Designing a minibinder against a phage portal protein

The target is a phage portal protein, or possibly one domain of it. Its site combines a hydrophobic patch with acidic loop residues and a loop carrying an arginine.

Target sequence: MSAAACILYSDVPERLLISSIRHRDGVTEADLIAFDECPFSGEITETEHGMQIAFPWPRNRTMRHAIGDWLTHHGINFTVVM

The starting binder, helical and 72 residues long: EEEEEEEREIEEEMRRRGVEPREFREIRRLYRRARRSRELRRAVRLLVRNADDPRLVRSMISYLAAKLEAMQ

Backbone model:
């Protein structure tokens, strides 16, 4: 069961959005966004509460810290969803 | 040179972890294209040394490919 670190699209500073790259997963067709200096793409989903971005929240501590540290560095609040 | 040694270390780690041959070749190709980018080289090293989930590996490969395509 995969966990995710979820954020609101509206919480992302515009400067990060301007330099971001939208792309699509070739297998799952998921709508993805890649940010500078963040080593994982997030999956964009539309919800009744607006657009959200879900990043992987892996069991590997080093990889998890890479995601968490990036989010914290940019002041982006996130919720881990199991 | 340091880049050549780093590439060799990455290949050895992939062999040690039993990375599928198709993914092995793709990661090696992405590293060579990413070698001028400290950010992307760091991402490849993170992938090779720490990823233990095939889905996560594939996701990181997709990420790297997208970043490299945008640099062209």
């Amino acid at each position: 069961m995969s966990a995710a670190a979820c954020i609101l699209y509206s919480d992302v500073p515009e400067r990060l959005l301007i330099s971001s790259i939208r792309h699509r997963d070739g297998v799952t067709e998921a709508d993805l966004i890649a940010f500078d200096e963040c080593p994982f793409s997030g999956e964009i989903t539309e919800t009744e509460h607006g657009m959200q971005i879900a990043f992987p929240w892996p069991r590997n501590r080093t990889m998890r810290h890479a995601i968490g540290d990036w989010l914290t560095h940019h002041g982006i609040n996130f919720t881990v969803v199991m | 040179e340091e880049e050549e040694e780093e590439e060799r270390e990455i290949e050895e780690e992939m062999r040690r972890r039993g990375v599928e041959p198709r993914e092995f070749r793709e990661i090696r190709r992405l590293y060579r294209r990413a070698r001028r980018s400290r950010e992307l080289r760091r991402a490849v090293r993170l992938l090779v040394r720490n990823a233990d989930d095939p889905r996560l590996v594939r996701s990181m490969i997709s990420y790297l490919a997208a970043k490299l395509e945008a640099m062209q």

Binder Leu46, Leu56, Met60 and Tyr63 cover the patch, formed by target Pro39, Phe40, Pro56, Pro58 and Met63. All structures and outcomes here come from comparing computed predictions, not from measurement. Residues belong to the binder unless assigned to the target.

Step 1. Glutamate 39 goes to leucine and leucine 56 to aspartate. Glu39, in helix 3, hydrogen-bonds to the backbone of target Glu37; Leu56, in helix 4, rests on the patch. The predicted result is a large affinity loss. No reliable binding arrangement emerges, plausibly because burying a charge is costly.

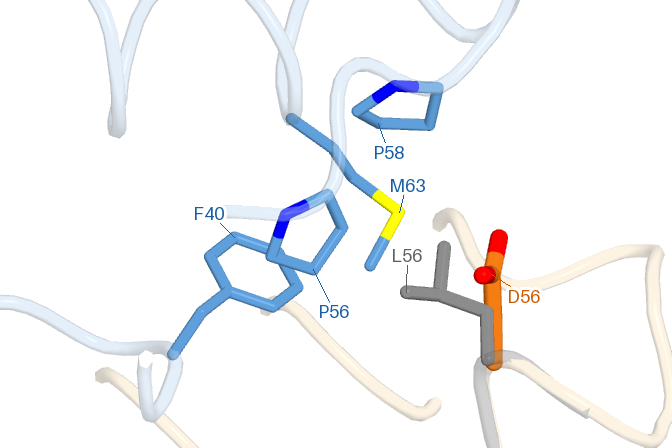
Leucine 56 to aspartate, overlaid on the earlier pose, with the old side chain gray, the new orange, and target Phe40, Pro56, Pro58 and Met63 blue. The close-ups each come from a single predicted structure, whose polar contacts are dashed; some don't hold up in repeat predictions, and the text doesn't count them.

Step 2. Alanine 43, which grazes target Pro39, goes to glycine, and leucine 56, on the patch, to isoleucine. Owing to these changes, the modelled complex weakens. Its geometry becomes uncertain; glycine may loosen helix 3, or isoleucine may fit poorly.

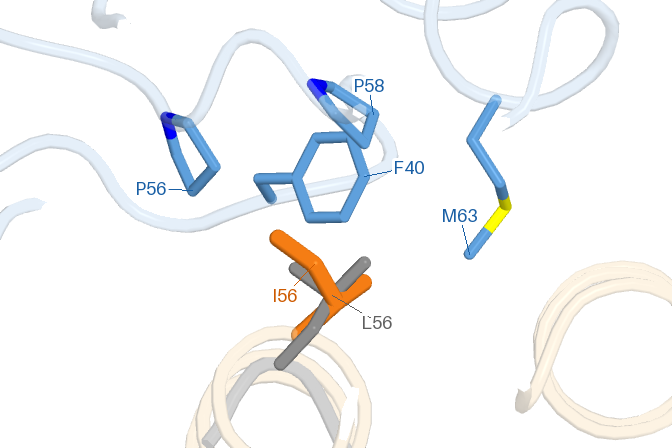
Leucine 56 to isoleucine, beside target Phe40, Pro56, Pro58 and Met63.

Step 3. Glutamate 39 goes to arginine, alanine 51 to isoleucine and tyrosine 63 to glutamate. The originals touch target Glu37, Met63 and the Cys38 to Ser41 loop, respectively. Predicted affinity afterward is sharply reduced. The binder finds no dependable position, perhaps for want of the aromatic ring.

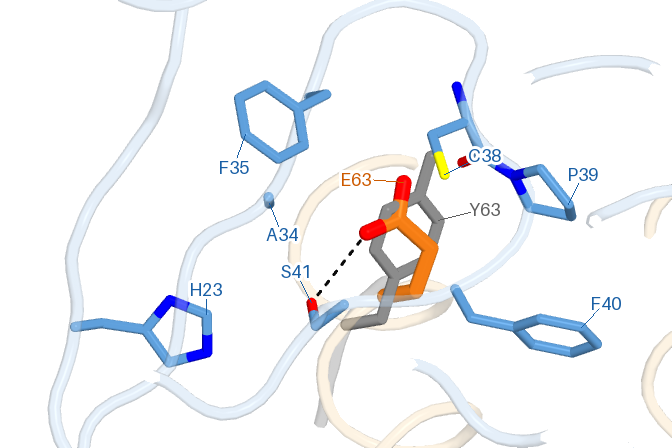
Tyrosine 63 to glutamate, near target Cys38, Pro39, Phe40 and Ser41.

Step 4. Leucine 56 goes to threonine, serine 62 to arginine and alanine 66 to histidine. Leu56 covers the patch, Ser62 skims target His23, and Ala66 rests against that histidine. The model says the combination greatly weakens the interface. Placement is uncertain; polarity on the patch and crowding near the histidine are both possible causes.

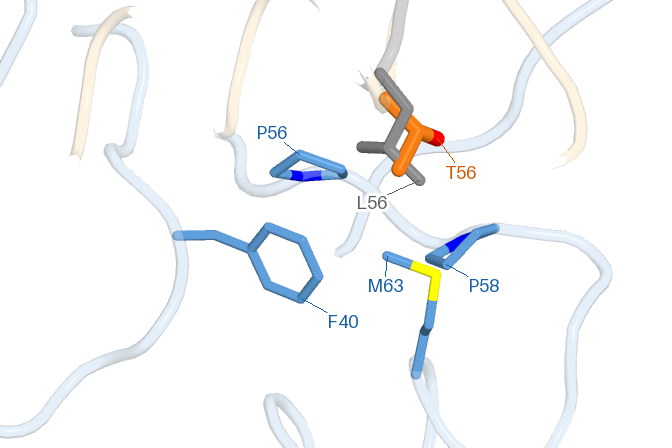
Leucine 56 to threonine, facing target Phe40, Pro56, Pro58 and Met63.

Step 5. Glutamate 39 goes to arginine, tyrosine 63 to tryptophan and alanine 65 to arginine. The first two contact the target's Glu37 to Ser41 stretch; Ala65 has no regular partner. The predicted interaction is essentially undisturbed. Arg39 only brushes target Asp36 and Arg65 stays free, while Trp63 keeps most of the ring's packing and hydrogen-bonds to the backbone of target Phe35 and Cys38. Another aromatic seems acceptable here, but the starting sequence remains the working design.

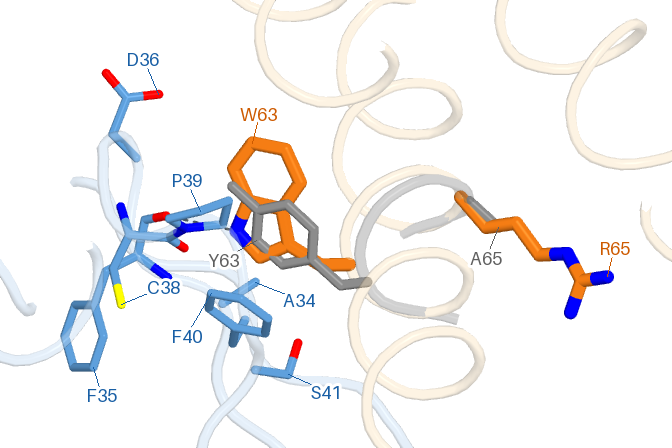
Tyrosine 63 to tryptophan and alanine 65 to arginine, with target Phe35, Cys38 and Phe40.

Step 6. Glutamate 39, against target Glu37, goes to histidine, and methionine 60, against target Phe40 and Met63, to leucine. With both in place, predicted binding falls steeply. No clear arrangement results; branched leucine may not fit where flexible methionine does, though either change could be responsible.

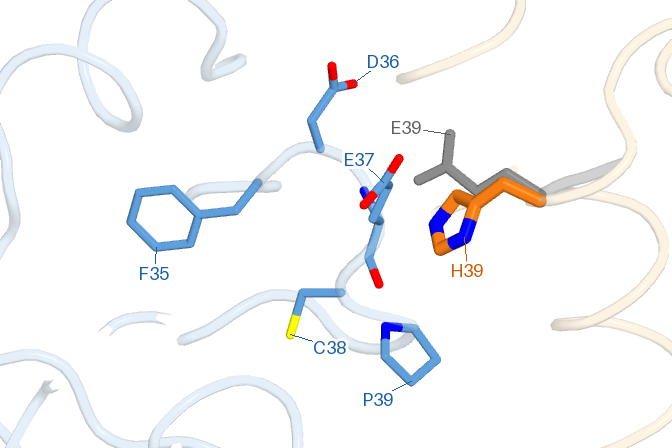
Glutamate 39 to histidine, along target Phe35 to Pro39.

Step 7. Leucine 47, lightly touching target Met63, goes to proline, and leucine 56, on the patch, to asparagine. This variant gives a large loss in predicted affinity. It cannot be placed reliably; proline probably disrupts helix 3, and an amide is a poor match for a nonpolar surface.

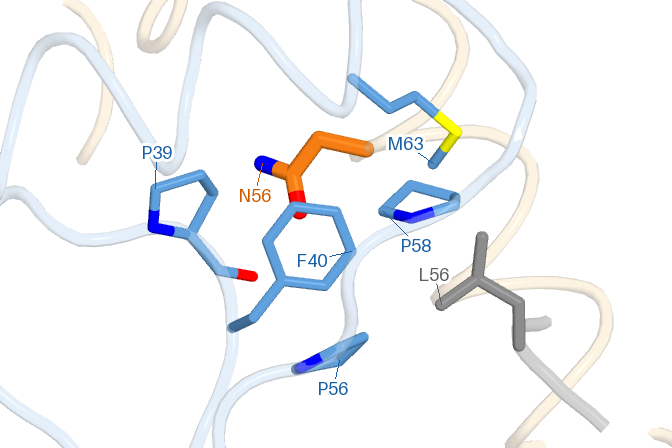
Leucine 56 to asparagine, overlaid on the earlier pose, with target Phe40, Pro56, Pro58 and Met63.

Step 8. Leucine 56, on the patch, goes to valine, and glutamate 69, without a steady partner, to aspartate. Owing to this pair, the modelled complex strengthens, and both enter the working design. Val56 keeps target Phe40, Pro58 and Met63 but releases target Pro56, while Lys67 gains contact with target Ala34. A smaller, still nonpolar side chain may let helix 4 settle better.

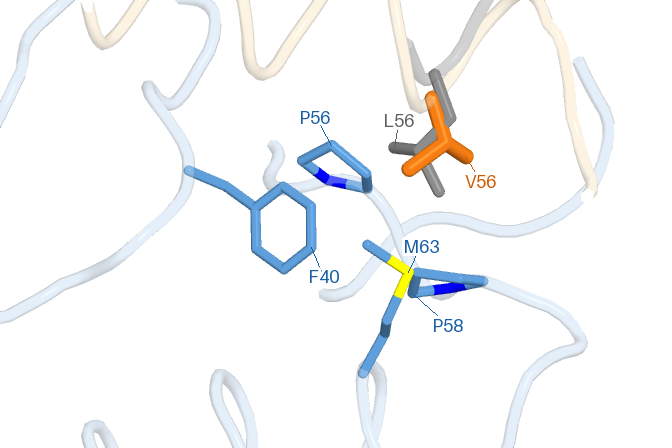
Leucine 56 to valine, beside target Phe40, Pro56, Pro58 and Met63.

Step 9. Arginine 28, in helix 2 without lasting target contact, goes to leucine, and glutamate 39, near target Asp36 and Glu37, to arginine. Expected affinity afterward is greatly reduced. No trustworthy pose remains, so contacts cannot explain the loss.

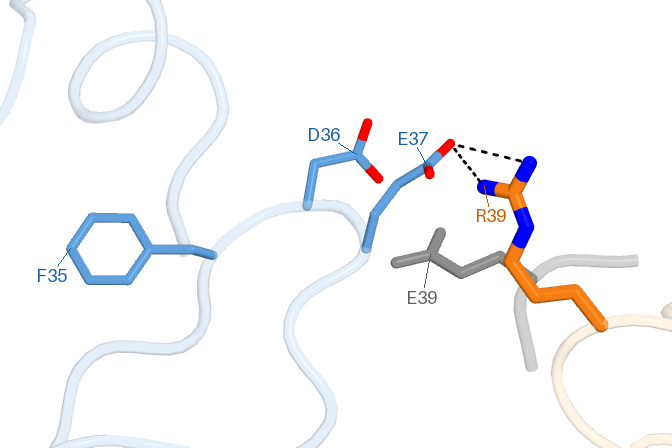
Glutamate 39 to arginine, with target Phe35, Asp36 and Glu37.

Step 10. In the loop before helix 4, aspartate 52 goes to serine and aspartate 53 to glutamate. Asp52 grazes target Asn60; Asp53 has no steady partner. The model says these changes strengthen the interface, and both are kept. Glu53 forms a salt bridge with target Arg59 and hydrogen-bonds to its backbone, probably thanks to the extra methylene's reach. Ser52 stays free, and Val56 loses target Met63.

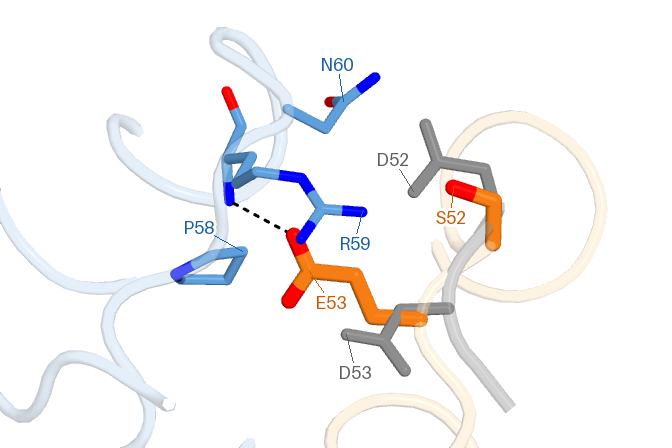
Aspartate 53 to glutamate and aspartate 52 to serine, near target Pro58, Arg59 and Asn60.

Step 11. Glutamate 39, bonded to the backbone of target Glu37, goes to arginine, and serine 62, skimming target His23, Asp25 and Leu32, to alanine. Due to these changes, the predicted interaction is undermined. Ala62 remains peripheral. Arg39 gains a salt bridge with target Glu37, which may not repay the lost backbone bond.

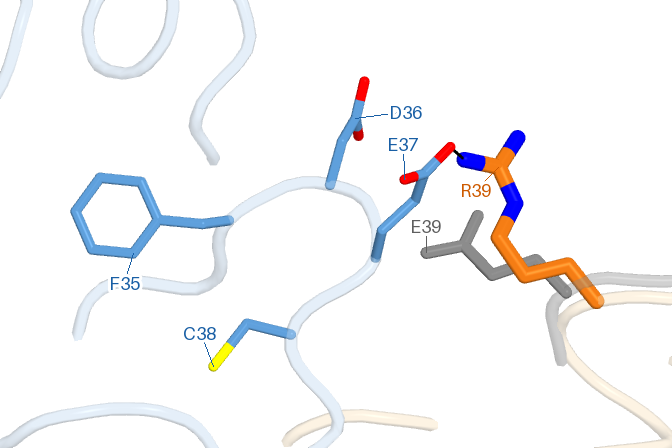
Glutamate 39 to arginine, along target Phe35 to Cys38.

Step 12. Glutamate 23, off the interface in helix 2, goes to leucine, and lysine 67, salt-bridged to target Asp36, to phenylalanine. With these in place, computed binding falls sharply. The binder's position becomes doubtful, plausibly because phenylalanine cannot replace the charge pair.

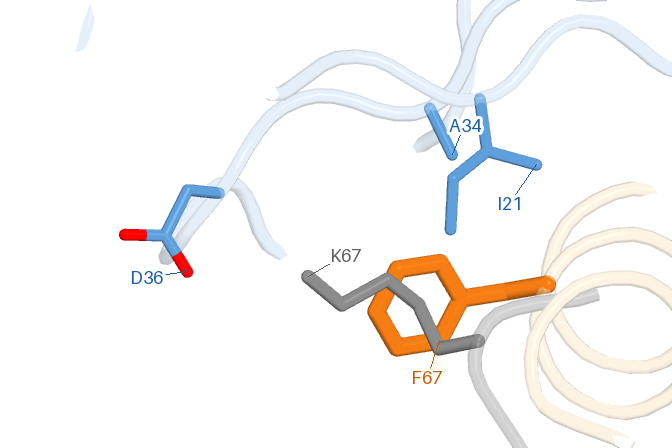
Lysine 67 to phenylalanine, with target Ile21, Ala34 and Asp36.

Step 13. Glutamate 23 goes to leucine, and serines 59 and 62 to alanine. Glu23 is off the interface, Ser59 brushes target Phe40, Ser41 and Pro56, and Ser62 skims target His23. The variant gives a predicted affinity gain, and all three changes are kept. Ala59 nestles against target Phe40 and Pro56, and both it and Tyr63 make backbone hydrogen bonds with target Ser41, though Tyr63 loses its bond to target Cys38. Leu23 stays free and Ala62 peripheral. Small, helix-favoring alanines may allow a closer fit, and the tolerance of Leu23 points to Phe67 as the trouble in step 12.

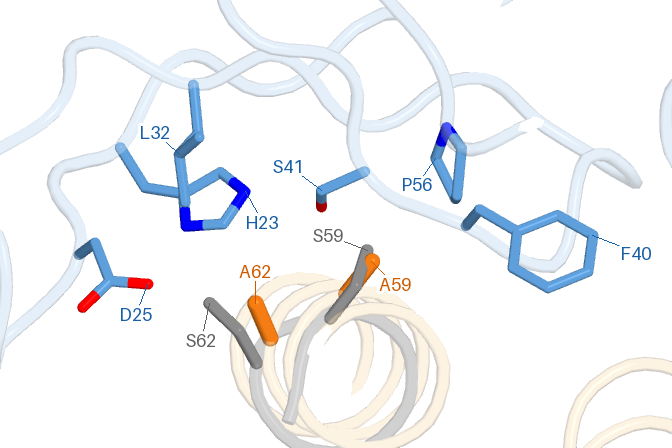
Serines 59 and 62 to alanine, facing target His23, Phe40, Ser41 and Pro56.

Step 14. Glutamate 4, off the interface in helix 1, goes to aspartate, and glutamate 39, against target Glu37, to arginine. Owing to the pair, the modelled complex weakens. Arg39 still touches target Glu37 without the hydrogen bond, Arg42 loses its salt bridge to that residue, and Ala59 its bond to target Ser41. The disturbance appears to spread across the interface.

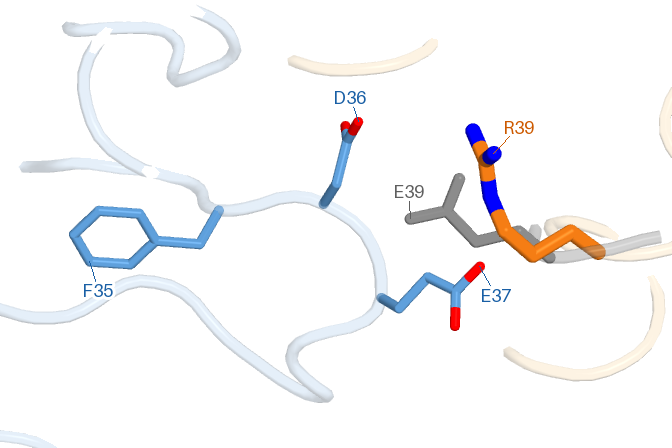
Glutamate 39 to arginine, beside target Phe35, Asp36 and Glu37.

Step 15. Glutamate 39 goes to arginine, glutamate 53 to aspartate and lysine 67 to phenylalanine. The originals hold target Glu37, Arg59 and Asp36, respectively. Predicted affinity afterward is much reduced. No convincing arrangement survives, probably because several polar anchors change together.

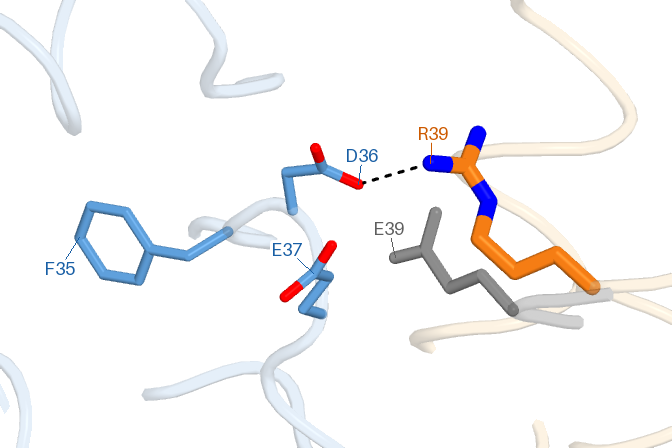
Glutamate 39 to arginine, near target Phe35, Asp36 and Glu37.

Step 16. Glutamate 39, against target Glu37, goes to arginine, and glutamate 53, paired with target Arg59, to aspartate. The model says this greatly weakens the interface, even with Lys67 retained. The binder sits differently, with Arg39 grazing target Val27 and Thr28 and Asp53 unpartnered, suggesting that the glutamates help set its orientation.

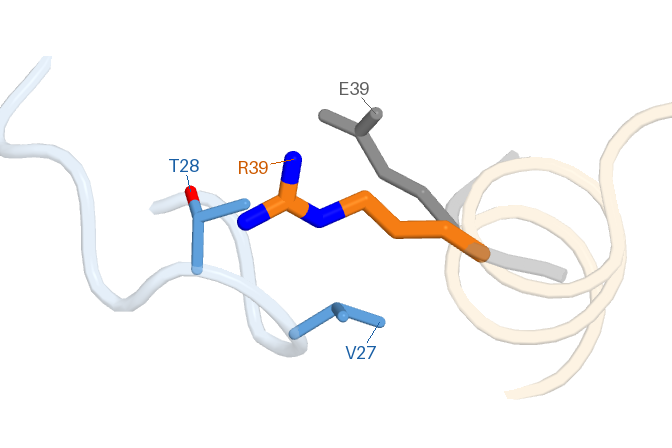
Glutamate 39 to arginine, with the old binder overlaid on the new pose near target Val27 and Thr28.

The best design comes from step 13 and also carries the changes of steps 8 and 10. Its interface is confidently modelled, and its predicted binding is far better than at the start.

Final sequence: EEEEEEEREIEEEMRRRGVEPRLFREIRRLYRRARRSRELRRAVRLLVRNASEPRVVRAMIAYLAAKLDAMQ

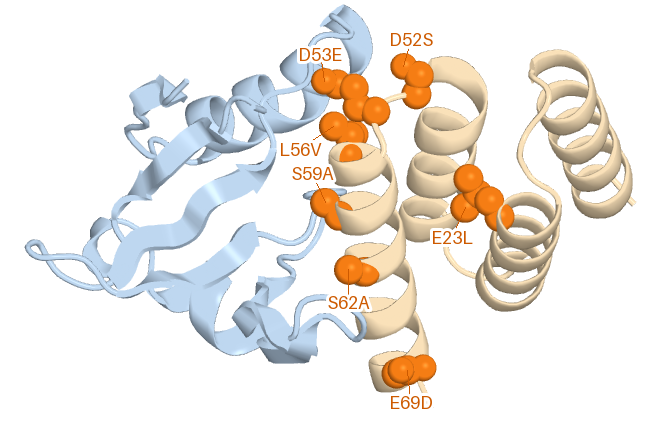
The final complex, with the target pale blue, the binder pale orange and side chains that differ from the start as orange spheres.

For this target, the predictions favor a nonpolar core over the patch: Leu46, compact Val56, small Ala59, flexible Met60 and an aromatic ring at 63. Further along helix 4, small Ala66 and Ala70 meet target His23 and Ile21. Around the core, they favor Glu53 reaching target Arg59, Lys67 pairing with target Asp36, Asn50 bonding to target Asn60, and Glu39 and Arg42 engaging target Glu37.

Since changes always come in groups, individual blame is inferred. Still, the predictions argue against polar residues at 56, helix breakers in helix 3, and removal of the ring at 63 or the charge at 67. They also caution against matching charges blindly: Glu39 sits beside target acids, yet no variant replacing it, even with arginine, improves predicted binding.